Q: What are the target and the starting design, and how do they sit together?

A: The target is a YheU family protein from Simiduia, possibly just one domain of it: MIVIPPEQLPPETLQALIEEFVTRDGTDYGEQEVDLATKVTQLREQLRRKQVLIVYDLGAEQANLMTRETYQQQVEQLQAQAPD

The starting binder is a 126-residue nanobody: QVQLVESGGGLVQAGGSLRLSCAVSGRPLRNYNMGWFRQAPGKEREFVAGISRDGKFTYVADSAKGRFTISRDNAKNSVYLQMDSLKPEDTALYYCAAAYVLELSGEGFAEHFDYWGQGTQVTVSS

Numbering is sequential along each chain, not an antibody scheme. All structures and outcomes here are computed, and no affinity is measured.

The binder's CDR3 lies along the target's first strand, where binder Y100, L102 and L104 make backbone hydrogen bonds with target M1 and V3. Binder V101 rests against the helix carrying target Y71 and V75. From CDR2, F57 covers target I2, I4, Y56 and L58.

Q: Round 1 edits the binder with R27→Y + L102→F + E107→D + E111→Y. What happens?

A: It ranks lower, so the start remains the running best. Binder L102 normally pairs with target M1 and V3 and touches I2, while R27 meets target P83. The variant has no reliable placement, and no single edit can be blamed.

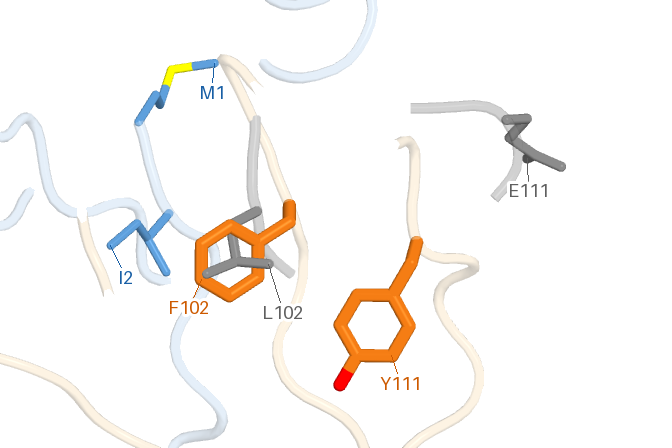
L102→F and E111→Y are shown with target M1 and I2, with old side chains gray, new ones orange and target residues blue. Throughout, dashed lines are the polar contacts of just the one model drawn; the discussion ignores those that don't recur across predictions.

Q: What about H112→L, in CDR3?

A: The modelled interface improves, and this becomes the running best. Histidine only grazes target Y71, V75 and Q79, whereas leucine settles against V75 and hydrogen-bonds to Q79 through its backbone. Binder E111 gains a similar bond, though R27 leaves target P83. A nonpolar side chain probably suits the helix's exposed valine.

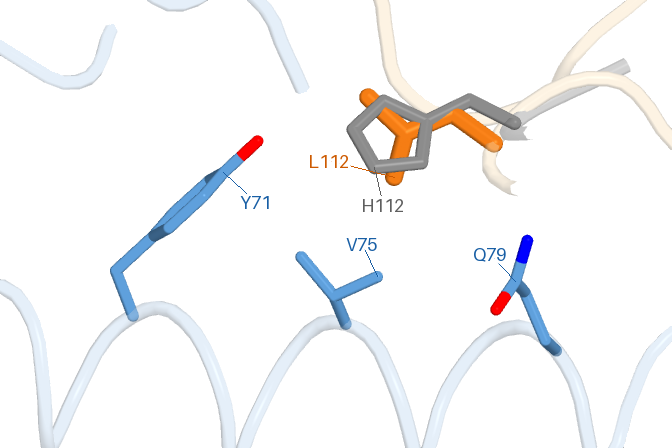
H112→L is shown with target Y71, V75 and Q79.

Q: And N33→H, in CDR1?

A: It comes out ahead in the prediction and is kept. Asparagine skims target M1, I2 and L58, while histidine presses against I2. The ring may fill that space better, even though binder F57 loses target L58 and binder L102 loses target I2.

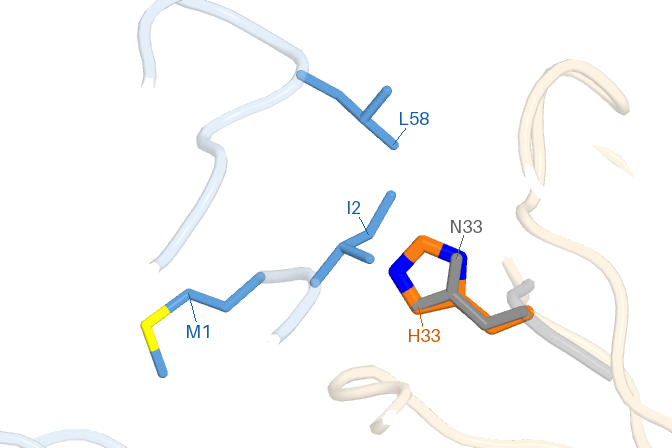
N33→H is shown with target M1, I2 and L58.

Q: How does F57→M fare?

A: It ranks about level, and the running best keeps phenylalanine. Methionine retains target I2 and Y56 but gives up I4, suggesting that a flexible hydrophobic chain can stand in for the ring.

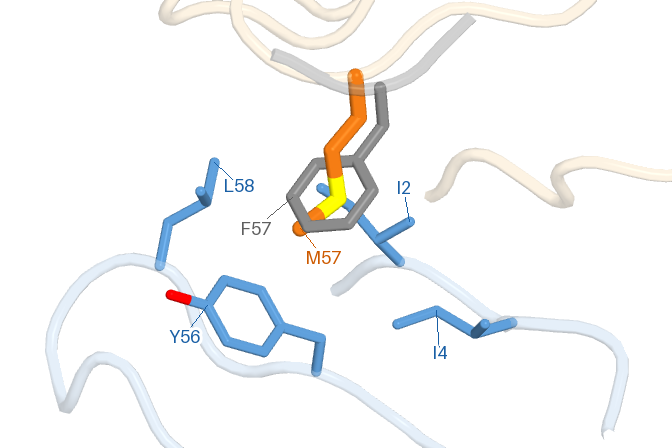
F57→M is shown with target I2, I4, Y56 and L58.

Q: What does L104→D + D114→G do?

A: It brings a large predicted loss, with no dependable pose, and is dropped. Binder L104 lies against target I2 and pairs with V3, while D114 only brushes target Q79. Charge beside the hydrophobic strand is a plausible cause, but glycine could also loosen the loop.

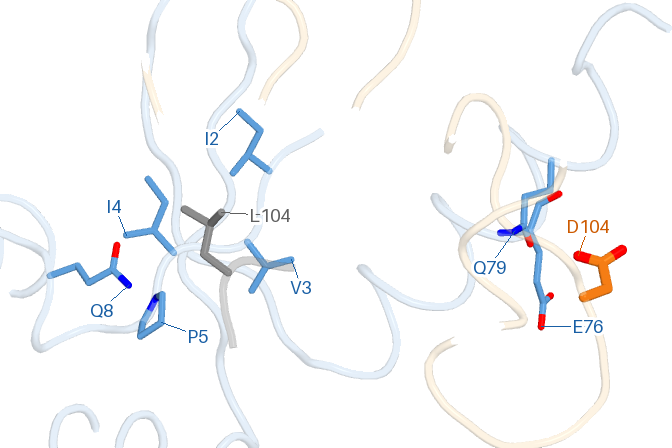
L104→D, laid onto the earlier design's pose, is shown with target I2, V3, I4 and P5.

Q: And F57→D?

A: The modelled interface deteriorates sharply, so F57 stays. Its ring covers target I2, I4 and Y56, and with aspartate the complex has no convincing arrangement. Since methionine is tolerated, this patch seems to need nonpolar bulk, which a short, charged side chain cannot supply.

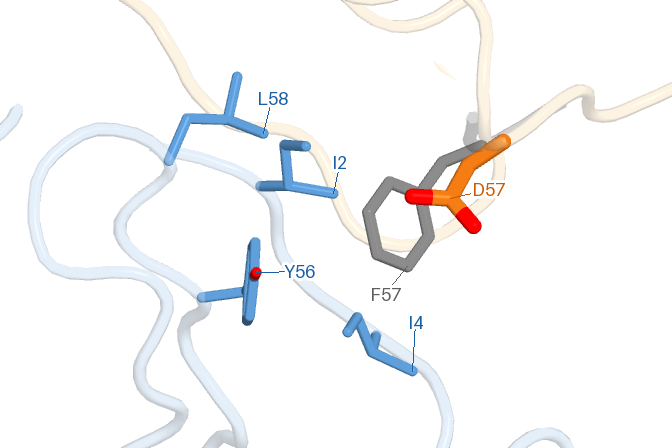
F57→D, laid onto the earlier design's pose, is shown with target I2, I4, Y56 and L58.

Q: What comes of Y100→R?

A: It is predicted to be harmless, but is not adopted. The backbone bond to target M1 survives. Arginine trades contact with target A82 for contact with L78 and a hydrogen bond to that residue's backbone, while binder R27 reaches target D84. The changes apparently even out.

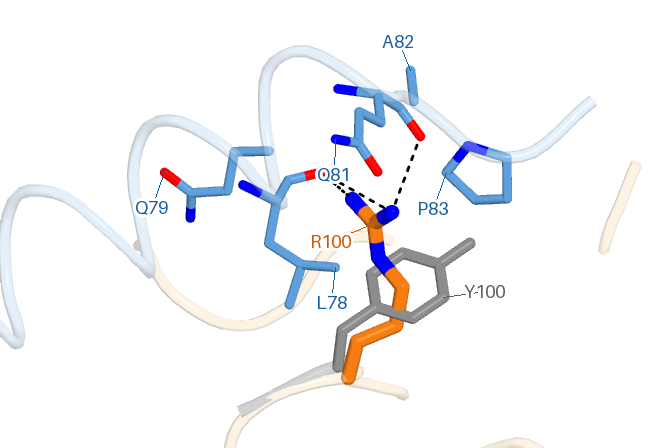
Y100→R is shown with target L78, Q79, A82 and P83.

Q: How about E107→D + D114→L?

A: The pair is a predicted gain and joins the running best. Either acid at 107 forms a salt bridge with target K50. L114 leans on target Q79, which aspartate scarcely reaches. Binder Y100 picks up target L78, and E111 loses its bond to Q79. The added packing may explain the gain, but neither edit is tested alone.

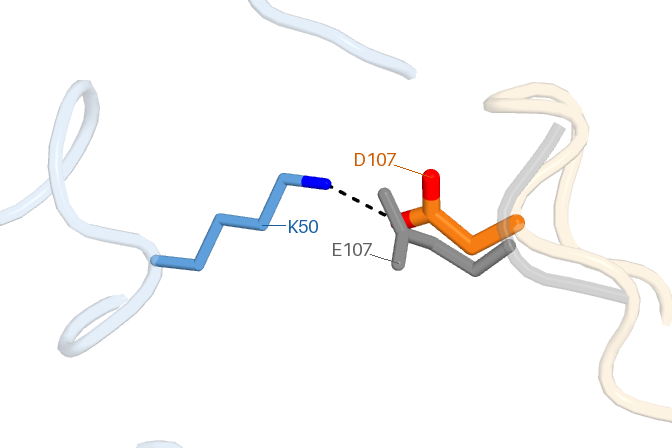
E107→D is shown with target K50.

Q: What follows from R53→D + D54→S + L104→E + E111→R?

A: The variant falls far behind in the prediction and is discarded. With no trustworthy pose, binder R53's contact with target L58 and L104's hold on the first strand have no clear replacements. An acid at 104 is again suspect, though again it has company.

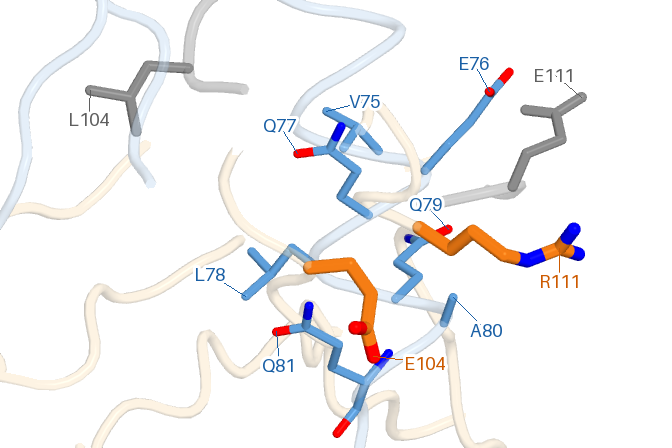
L104→E and E111→R, laid onto the earlier design's pose, are shown with target residues V75 through Q81.

Q: And R53→S + D54→N + E103→V + F109→E?

A: This ranks higher, and all four edits carry forward. Binder V103 keeps the contact with target V3 but gives up glutamate's hydrogen bond to Y71. S53 touches target L58 less than arginine does, N54 stays marginal, and 109 makes no lasting contact either way. Binder S52 gains target I2. Valine favors strands and may suit the pairing, but the contacts don't settle the credit.

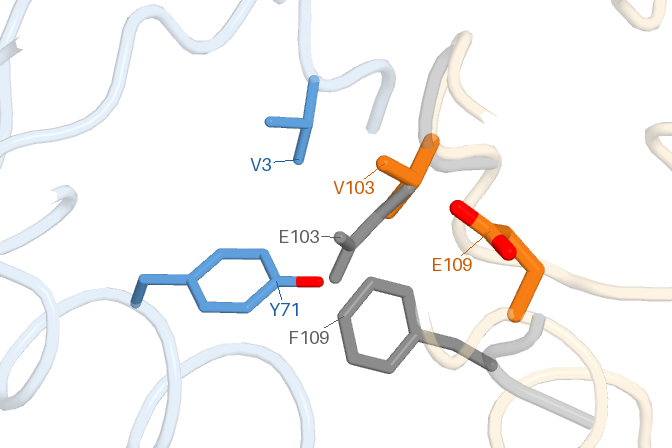
E103→V and F109→E are shown with target V3 and Y71.

Q: What does Y100→L + G108→A give?

A: The prediction hardly moves, so neither is kept. Leucine matches tyrosine's backbone bond to target M1 and its contacts with L78 and A82. Position 108 has no stable contact before or after.

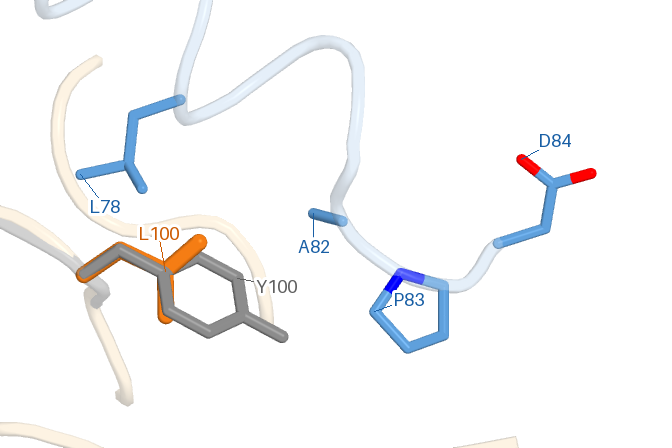
Y100→L is shown with target L78, A82, P83 and D84.

Q: And T58→S + Y100→L?

A: It ties, roughly, with the running best, which stands. Neither residue at binder position 58 engages the target consistently, and L100 again reproduces tyrosine's contacts.

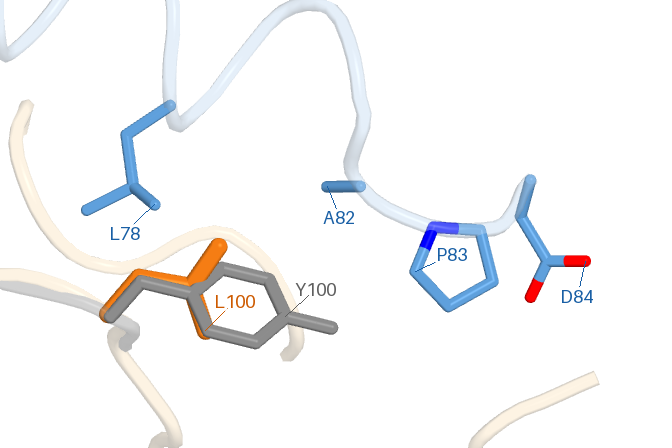
Y100→L is shown beside target L78, A82, P83 and D84.

Q: What about Y100→L + G106→D?

A: This pair is neutral in the prediction and is left out. L100 keeps the same partners, and aspartate at 106, like glycine, finds no regular one. Binder F57 regains target L58 without evident benefit.

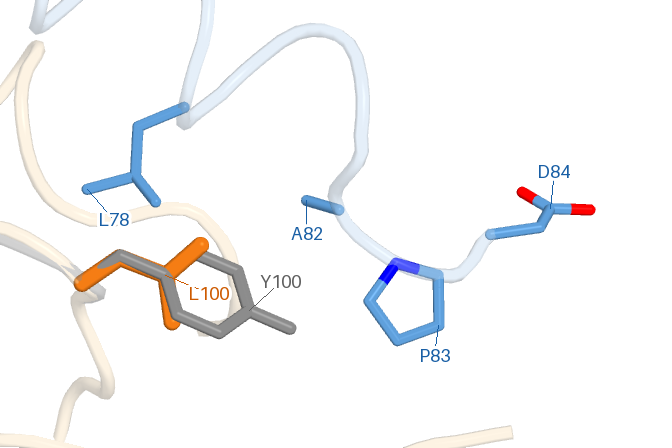
Y100→L appears with target L78, A82, P83 and D84.

Q: How does S53→G + Y100→F + V101→N + D107→P turn out?

A: It ranks much lower, cannot be placed reliably and is dropped. Asparagine puts a polar group where binder V101 nestles among target M1, Y71 and V75, and proline removes the charge that pairs with target K50. Either seems likelier to matter than the mild edit at 100, though none is isolated.

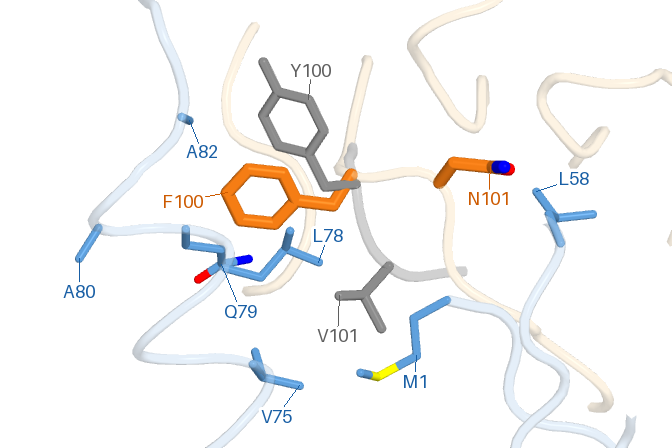
Y100→F and V101→N, laid onto the earlier design's pose, are shown with target M1, V75, L78 and A82.

Q: What about G108→A alone?

A: It makes no appreciable predicted difference, and glycine stays. Neither residue holds a contact with the target, so the extra methyl group presumably has little to do.

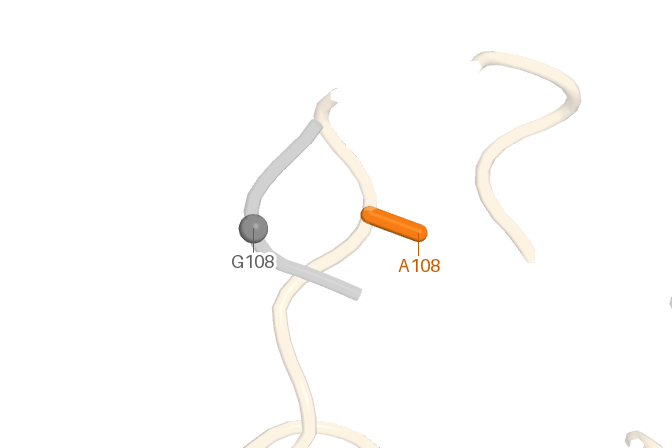
G108→A is shown with no target residue close enough to draw.

Q: And R27→I + Y100→G + V101→R + L102→K?

A: The set is predicted to be very harmful and is not kept. No credible pose emerges. It removes the side chain meeting target L78 and A82, puts two positive charges into the stretch lying against target M1 and V3, and replaces the arginine touching target P83. Any of these could contribute.

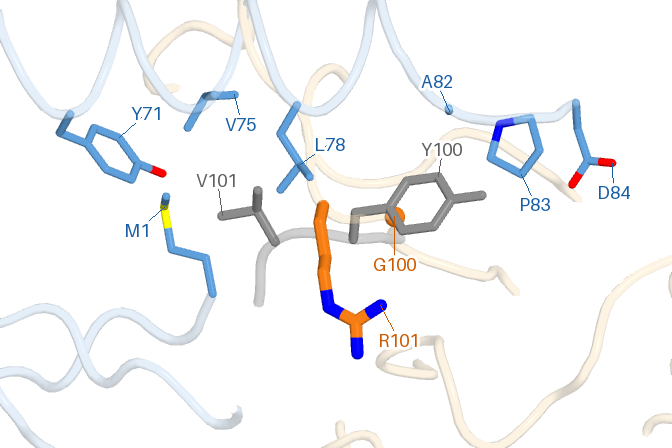
V101→R and Y100→G, laid onto the earlier design's pose, are shown with target M1, Y71, V75, L78 and A82.

Q: What does E111→S do?

A: It ranks about the same, leaving the running best unchanged. Glutamate has no persistent contact by now, and serine just grazes target Q79, so little seems at stake.

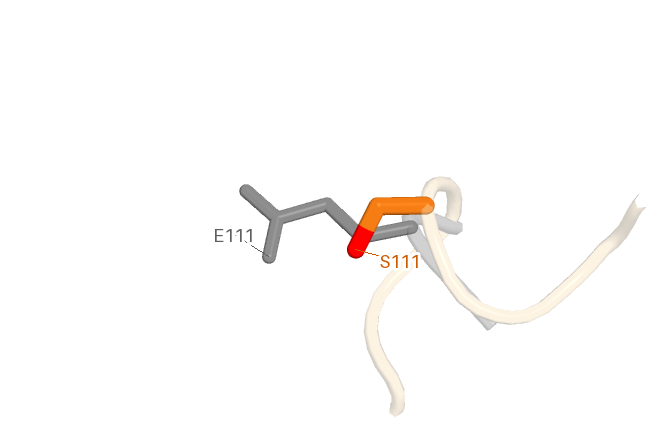
E111→S is shown with no target residue close enough to draw.

Q: And Y100→L by itself?

A: It comes out even in the prediction, and tyrosine stays. The bond to target M1 and the contacts with L78 and A82 persist, so the aromatic ring appears dispensable.

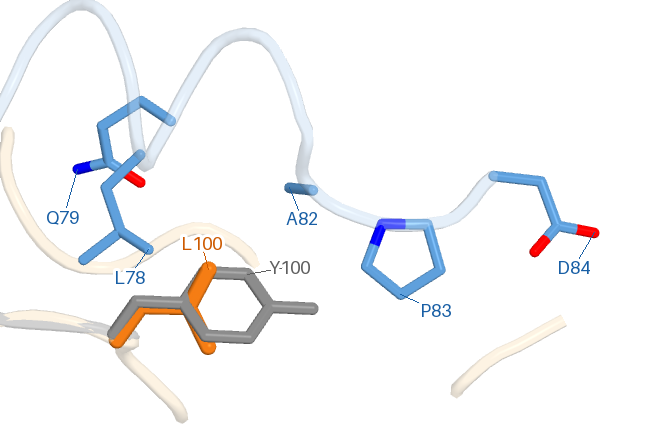
Y100→L is shown with target L78, Q79, A82, P83 and D84.

Q: Which design is best overall?

A: The one from round 10, which ranks far above the start and has a confidently predicted interface. It carries N33→H + R53→S + D54→N + E103→V + E107→D + F109→E + H112→L + D114→L.

Its sequence is: QVQLVESGGGLVQAGGSLRLSCAVSGRPLRNYHMGWFRQAPGKEREFVAGISSNGKFTYVADSAKGRFTISRDNAKNSVYLQMDSLKPEDTALYYCAAAYVLVLSGDGEAELFLYWGQGTQVTVSS

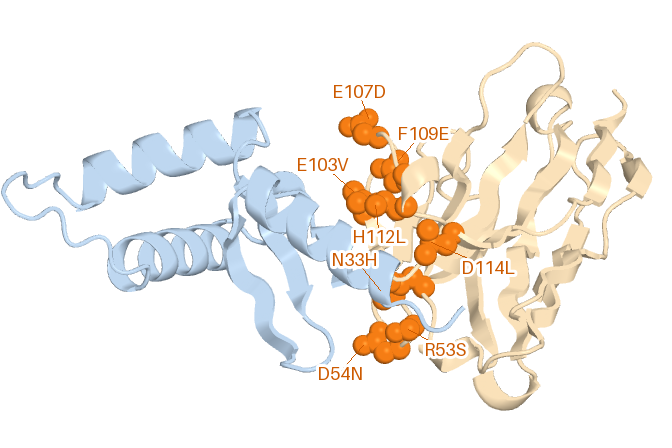
The whole final complex is shown with the target pale blue, the binder pale orange and side chains that differ from the start as orange spheres.

Q: What does this target want from a binder?

A: The predictions favor a CDR3 whose backbone pairs with target M1 and V3 through positions 100, 102 and 104, with nonpolar side chains from 101 to 104. Binder position 100 accepts tyrosine, leucine or arginine. Around target I2, they favor histidine at 33 and hydrophobic bulk at 57. Along the target's helix, leucine at 112 is predicted to be helpful. The best design also has leucine at 114 against target Q79 and an acid at 107 facing target K50, though their separate worth is untested. The edits tried at 58, 106, 108 and 111 in otherwise tolerated variants matter little.

The clearest thing to avoid is aspartate at 57. Polar or charged replacements at 101, 102 and 104 also accompany large predicted losses, although always alongside other edits.